# Side-chain requirements of a nanobody directed at a ribbon-helix-helix protein

A phenylalanine sits on one of the target's helices, in a site where valines and other nonpolar side chains mix with acidic and basic ones. The target is a ribbon-helix-helix domain-containing protein from Rhodospirillales, and the binder is a 114-residue nanobody. However plausible they appear, the structures and binding effects described here are computed, not measured.

Target sequence: MSSKEKSGLVSRNVTIGAHRTSIRLEPDMWNALRDICRREHVTIHDIATVVSVRKASGSSLPAAMRVFVMAYFRMAATEEGHSLAGHGPGGAYMFSLAEKRSEEQDNADFAPLGGNEKLSARK

Starting nanobody: QVQLVESGGGLVQAEGSLRLSCLVSGDNVRIVIAGWYRQAPGKQREFVARILLSVFKEYADSVRGRFTISKDNSKKTLYLQMGSLQPEDTAVYYCRLNYGGDYWGQGTQVTVSS

Predicted structure:
Amino acid sequence: MSSKEKSGLVSRNVTIGAHRTSIRLEPDMWNALRDICRREHVTIHDIATVVSVRKASGSSLPAAMRVFVMAYFRMAATEEGHSLAGHGPGGAYMFSLAEKRSEEQDNADFAPLGGNEKLSARK
Amino acid sequence: QVQLVESGGGLVQAEGSLRLSCLVSGDNVRIVIAGWYRQAPGKQREFVARILLSVFKEYADSVRGRFTISKDNSKKTLYLQMGSLQPEDTAVYYCRLNYGGDYWGQGTQVTVSS
């Protein structure tokens, strides 16, 4: 095996304008990029083009692609999502609260601290 | 083969609003990098707003907070919602698409009276 395969990076070709180039990223980065393509209804070449247009002149395209992936998902992160994932010191409490709300759905009417239509007279 | 057609321009009083549309036609074209530019008589064309994917929206300082760029991929249409219009916004507005090439519309006139 080559040293590149031992590094865990996967090489794929992308097209930017009229030029084809090779990008090497971790498998999980490629998976994240595929998820973005599915959500945005675009191709990996479209994403590479956007990243190339926006990146700082001194940064590499692979580095800019990784930053784009991080920024994309970070923009979607919410306090509720962090709590459900167990992040932070109060995560266990929030999971317990979420389970209680699920169990109390048959009892229906409440005004919890979180935000949805039920929160404000509640949906 | 890619064509861009602007519409929605017209005469409007100061502090008024307009919404410009740019219809993109062509086979397999997607609105990935697209924007609006404007040109007043005797002046150079200037950047107004740009959208990249659905995620990044960038505006000229002169329009930030007053204009909103958006798109609808299902209708292949780029929009510019213009609010709080002032006479200095008077110009021909052009849509631009960067997709395998650089494409421009023919422009739509916006005139803001005082």

Numbering runs sequentially along each chain and follows no antibody scheme. In the starting model, the binder's CDR1 places R30 and V32 against target D46, and I33 against target V50. In CDR2, L52, L53, V55 and F56 together cover target V42, V50, R54, F68 and Y72. Binder S54 hydrogen-bonds to target E40, and binder E58 pairs with target R54. Each design is made from and compared with the template, meaning the best design so far.

## 1. R30F/S54N

With R30F/S54N on the binder, predicted binding falls relative to the starting template. Binder R30 originally forms a salt bridge with target D46, and binder S54 a hydrogen bond with target E40. The variant cannot be placed reliably, so its contacts are unknown. Phenylalanine cannot replace the charge pairing, but either mutation could be responsible, and neither is kept.

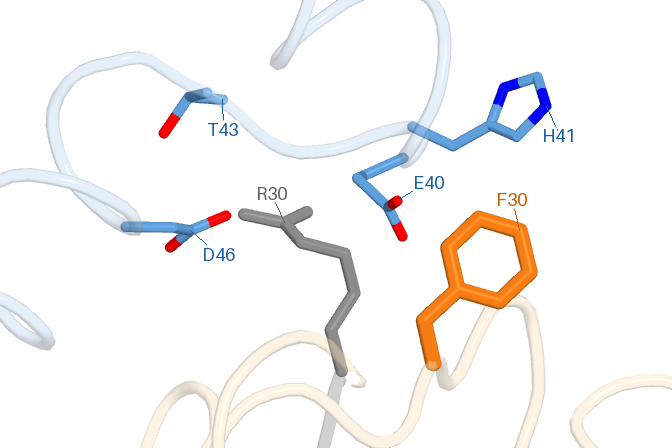
R30F near target E40, H41, T43 and D46, with the old side chain in gray, the new one in orange and target residues in blue. The close-ups each come from a single predicted structure, whose polar contacts are dashed; a bond that most other predictions lack is treated as absent in the text.

## 2. I33V

According to the prediction, the I33V variant binds about as well as the template. In CDR1, isoleucine rests on target V50, whereas valine meets target T49, V50 and V53. Binder F56 also gains contact with target A71. Either branched nonpolar residue seems adequate here, and the template keeps I33.

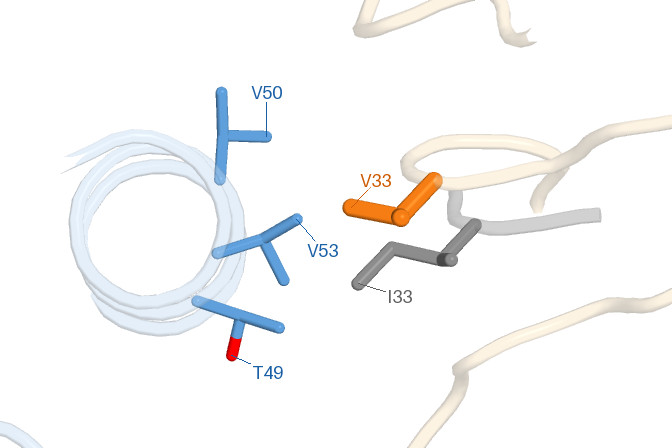
I33V beside target T49, V50 and V53.

## 3. N98E

The computed binding outcome for N98E is a gain over the template. Neither asparagine nor glutamate at this CDR3 position holds a persistent contact with the target. The binder shifts, however, and its neighboring Y99 now lies against target D46 and hydrogen-bonds to it. The benefit may therefore be indirect, arising from how the loop is presented. N98E is carried forward.

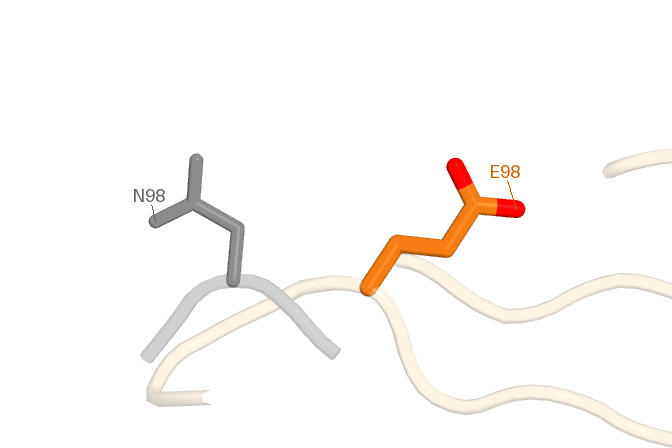
N98E, with no target residue near enough to be shown.

## 4. L52A

The L52A variant's affinity is estimated to be higher than the template's. Leucine at this CDR2 position packs against target V50 and R54, while alanine only grazes them, and the binder again changes position. Removing bulk may let the surrounding loop settle more comfortably on the helix. L52A joins N98E in the template.

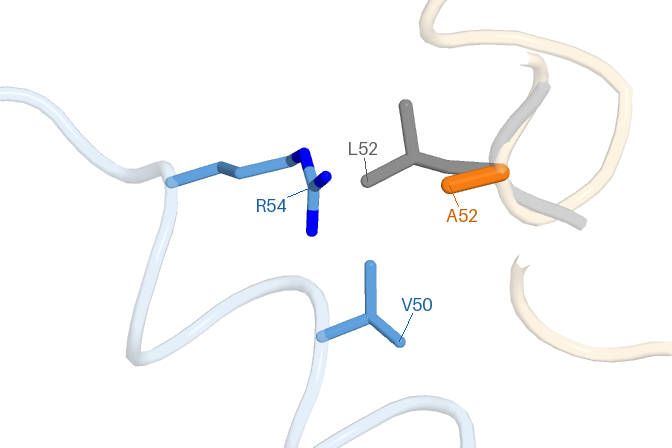
L52A beside target V50 and R54.

## 5. S54Y

Engineered into the template, S54Y is predicted to loosen binding greatly. The CDR2 serine hydrogen-bonds to target E40, whereas tyrosine lies against that glutamate without the bond. A large ring probably fits poorly in the space that a short side chain occupies beside the carboxylate. The serine is retained.

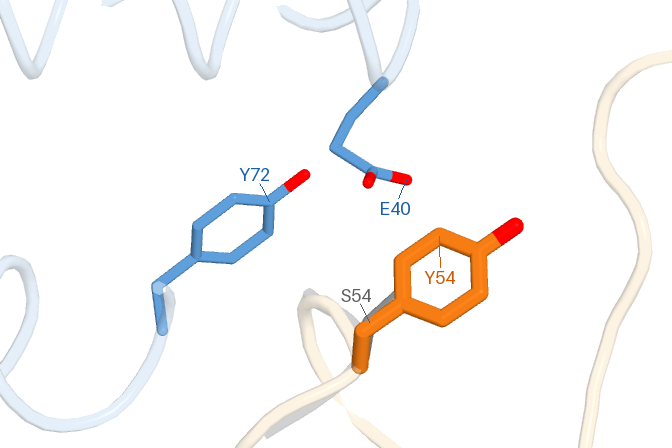
S54Y with target E40 and Y72.

## 6. F56E

With F56E on the binder, modelled binding drops below that of the template. This CDR2 phenylalanine spans target V50, R54 and F68. Glutamate keeps only the contact with target R54, to which it adds a salt bridge. In the binder's framework, N73 exchanges its hydrogen bonds to target E40 and the R39 backbone for one to the E40 backbone. The new charge pair apparently cannot repay the lost nonpolar packing, and F56 stays.

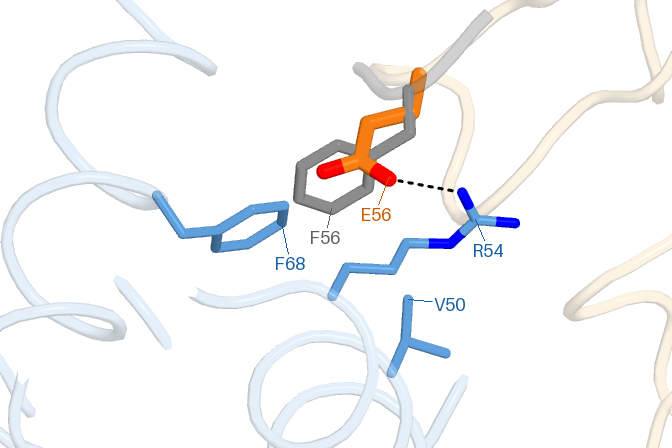
F56E with target V50, R54 and F68.

## 7. R30N

The prediction has the R30N variant binding less well than the template. The CDR1 arginine lies along target D46 and forms a salt bridge with it, while the shorter, neutral asparagine hydrogen-bonds to the backbone of target H41. The binder moves, losing the bridge from its E58 to target R54 and the packing of its N73 against target E40. Arginine's reach and charge may thus help orient the whole nanobody, and it is kept.

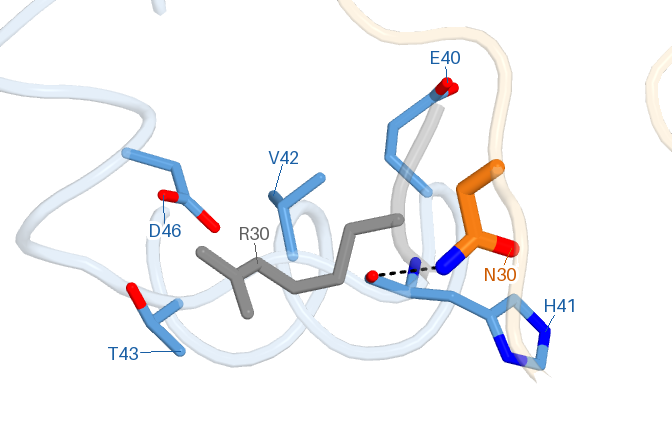
R30N near target E40, H41, V42, T43 and D46.

## 8. R50Y

For R50Y, the predicted outcome against the template is a loss of binding. Binder R50, in CDR2, lies near the similarly charged target R54, so a neutral replacement might be expected to help. Tyrosine makes no lasting target contact, and the contacts do not explain the loss. The arginine remains.

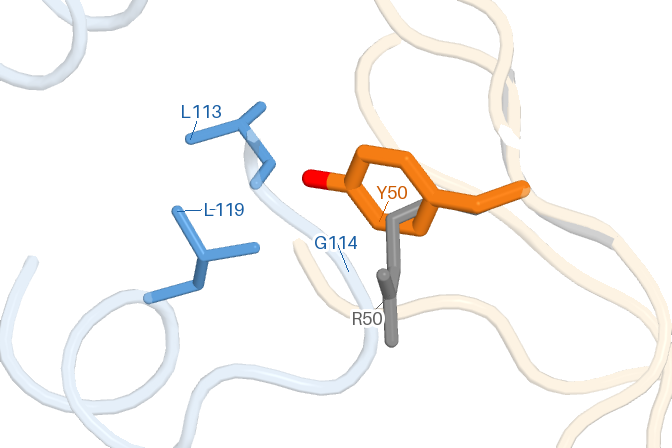
R50Y, with the old binder superimposed on the new pose, near target L113, G114 and L119.

## 9. L53I

The estimated affinity of the L53I variant is close to the template's. In the template, this CDR2 leucine sits among target V42, I47, V50 and F68. Isoleucine loses touch with V42 but keeps the rest, which suggests that the patch tolerates different branching when size and nonpolar character are preserved. The template is unchanged.

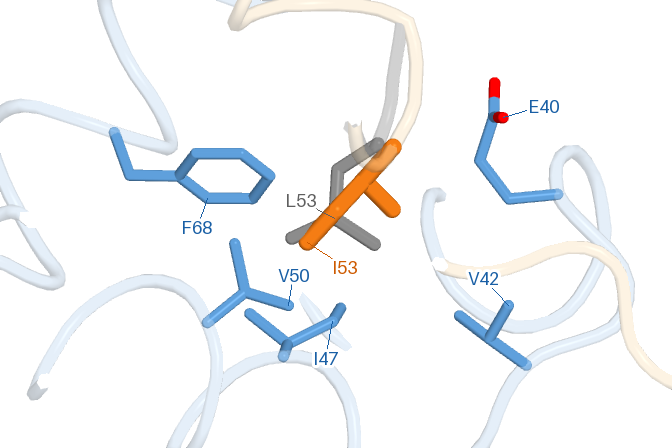
L53I among target E40, V42, I47, V50 and F68.

## 10. L53S

Introducing L53S into the template sharply weakens predicted binding. Leucine's contacts with target V42, I47, V50 and F68 have no known counterpart, because the variant yields no dependable arrangement on the target. Serine is small and polar and would probably leave this hydrophobic patch poorly covered. Read alongside L53I, the result points to a need for nonpolar bulk, and leucine stays.

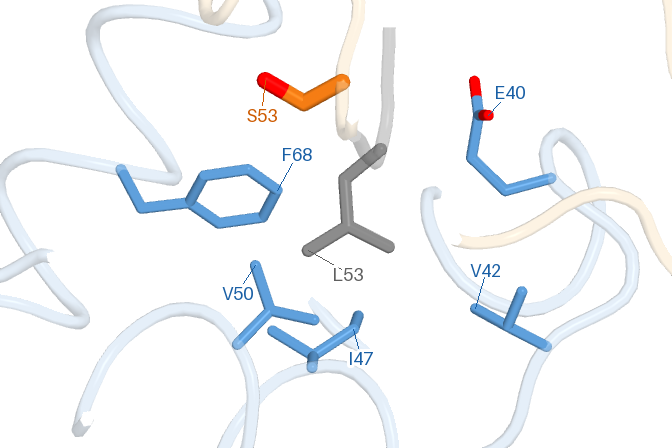
L53S, with the variant superimposed on the earlier pose, among target E40, V42, I47, V50 and F68.

## 11. A52H/F56L

With A52H/F56L on the binder, computed binding is far below the template's. Histidine presses on target V50, which alanine only brushes. Leucine at binder position 56 retains target R54 but gives up the phenylalanine's contacts with target V50 and F68. Renewed bulk at 52 and reduced coverage at 56 would each be consistent with earlier designs, but their effects cannot be separated here. Both CDR2 mutations are discarded.

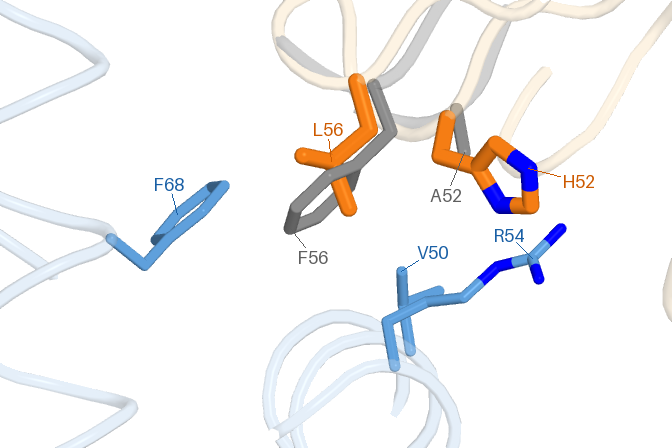
A52H/F56L with target V50, R54 and F68.

## 12. R30Q/V32N

According to the prediction, the R30Q/V32N variant binds much worse than the template. Both CDR1 positions lose target D46. Glutamine instead contacts and hydrogen-bonds to target H41, while asparagine keeps the valine's contact with target V42 and bonds to the target E40 backbone.

As the binder shifts, its V55, F56 and Y99 pick up target A71, V51 and V42, respectively. Meanwhile its I33 leaves target V50, and its N73 loses the hydrogen bonds to target R39 and E40. The new contacts appear to be poor substitutes for the old, although neither mutation can be blamed alone. Neither is adopted.

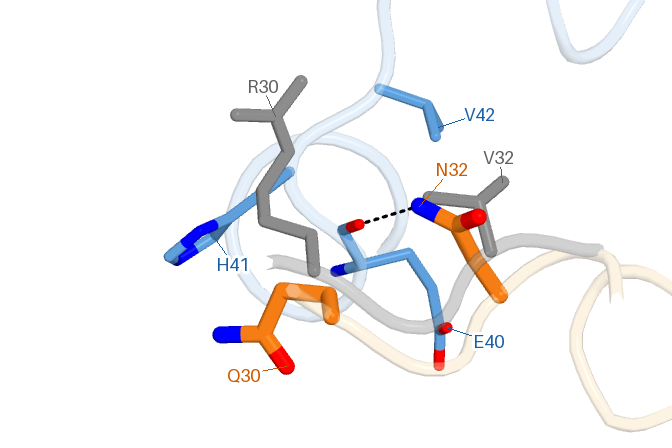
R30Q/V32N, with the old binder superimposed on the new pose, near target E40, H41 and V42.

## 13. E58Q

The modelled binding outcome for E58Q is essentially a tie with the template. The CDR2 glutamate forms a salt bridge with target R54, whereas glutamine has no stable partner on the target, and the binder shifts. The bridge seems to contribute little overall, perhaps because pairing charges also costs them favorable interactions with water. The template keeps E58.

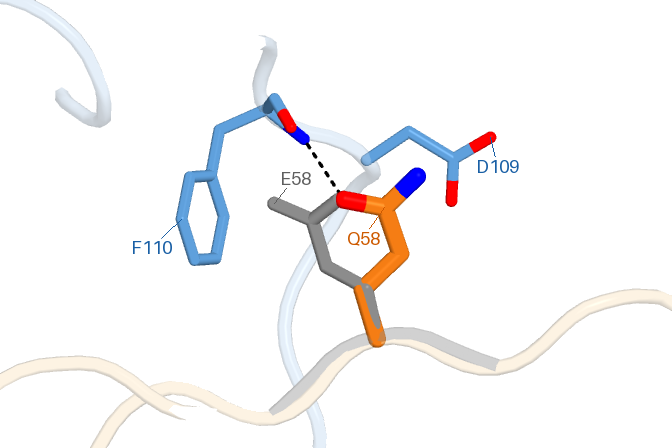
E58Q, with the old binder superimposed on the new pose, near target D109 and F110.

## 14. V55D

The V55D variant's affinity is estimated to be far lower than the template's. Valine at this CDR2 position nestles against target F68, Y72 and M75. No trustworthy placement emerges for the aspartate variant. A likely reason is the cost of burying a carboxylate against aromatic rings and a methionine, none of which offers an opposite charge. Valine is retained.

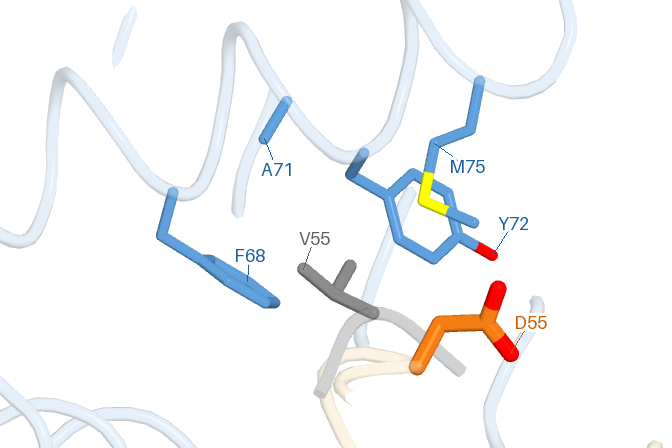
V55D, with the variant superimposed on the earlier pose, beside target F68, A71, Y72 and M75.

## 15. S54A

Built into the template, S54A roughly preserves predicted binding. Alanine gives up the serine's hydrogen bond to target E40 and makes only glancing contact with target E40, Y72 and M75. The bond therefore looks dispensable, and the large penalty for S54Y more probably reflects size. S54 stays in the template.

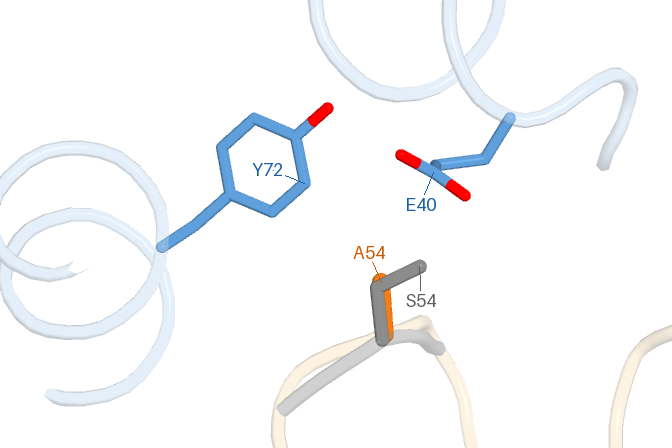
S54A with target E40 and Y72.

## 16. R30Q/Y99L

With R30Q/Y99L on the binder, predicted binding falls steeply from the template's level. In CDR1, glutamine loses the arginine's packing and salt bridge with target D46 and scarcely reaches target H41. In CDR3, leucine keeps neither the tyrosine's hydrogen bond to target D46 nor its packing against target D46 and T49. Binder N73 also lets go of target R39 and E40. Withdrawing both partners from D46 plausibly explains the loss, though the share of each is unknown. Neither mutation is kept.

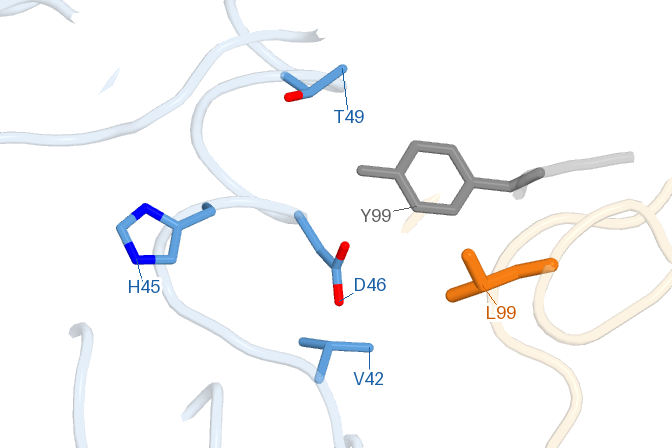
Y99L near target V42, H45, D46 and T49.

## 17. I31V/K57I

The I31V/K57I variant is predicted to bind better than the template. At CDR1 position 31, both isoleucine and valine merely skim target V42, and at CDR2 position 57 neither lysine nor isoleucine consistently touches the target. Binder F56, however, extends its packing to target V51. A small adjustment of the loops may be responsible, but the direct contacts offer no explanation and neither mutation is tested alone. Both are carried forward.

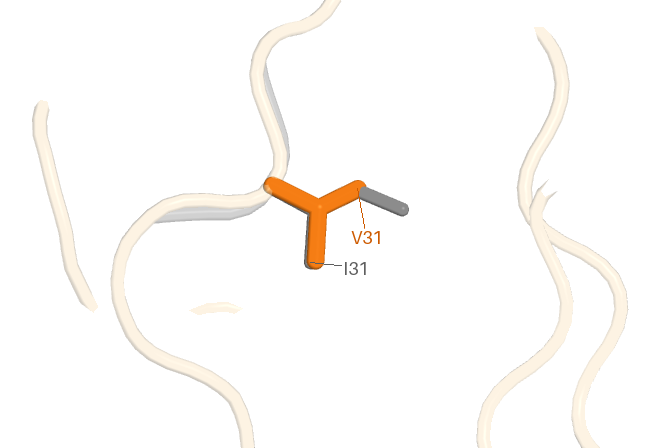
I31V, with no target residue near enough to be shown.

## The best design and what the target favors

The best design is I31V/L52A/K57I/N98E, which is predicted to bind far better than the starting nanobody and has a confidently modelled interface.

Final nanobody: QVQLVESGGGLVQAEGSLRLSCLVSGDNVRVVIAGWYRQAPGKQREFVARIALSVFIEYADSVRGRFTISKDNSKKTLYLQMGSLQPEDTAVYYCRLEYGGDYWGQGTQVTVSS

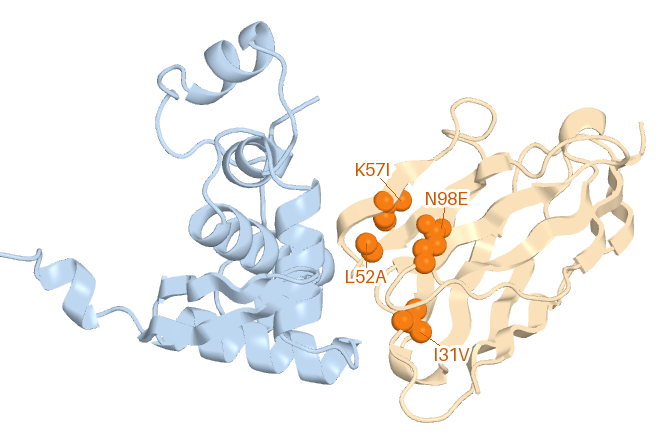
The final complex, with the target in pale blue, the binder in pale orange and the side chains that differ from the start as orange spheres.

None of the retained mutations makes substantial contact with the target, so they probably act by positioning residues that do. The predictions favor alanine over leucine at binder position 52, glutamate over asparagine at 98, and V31 with I57 as a pair.

At the center of the interface, the predictions favor a nonpolar CDR2 gathered around target F68. This means leucine or isoleucine at binder position 53 for target I47 and V50, valine at 55 for target Y72 and M75, and phenylalanine at 56 for target V50, V51 and R54. Nearby, binder V32 covers target V42, and either isoleucine or valine serves at binder position 33.

On the polar side, the favored partners for target D46 are binder R30 and Y99, although Y99, like V32, is replaced only alongside another mutation. The binder's framework also engages target E40, through a K71 salt bridge and an N73 hydrogen bond, neither of which is tested directly. Binder position 54 appears to need a small side chain more than a hydrogen bond, and the charge at 58 appears optional.

The predictions argue against small polar or acidic replacements in the binder's nonpolar cluster at 53, 55 and 56, against bulk at 52 or 54, against tyrosine in place of its R50, and against giving up the arginine that reaches target D46.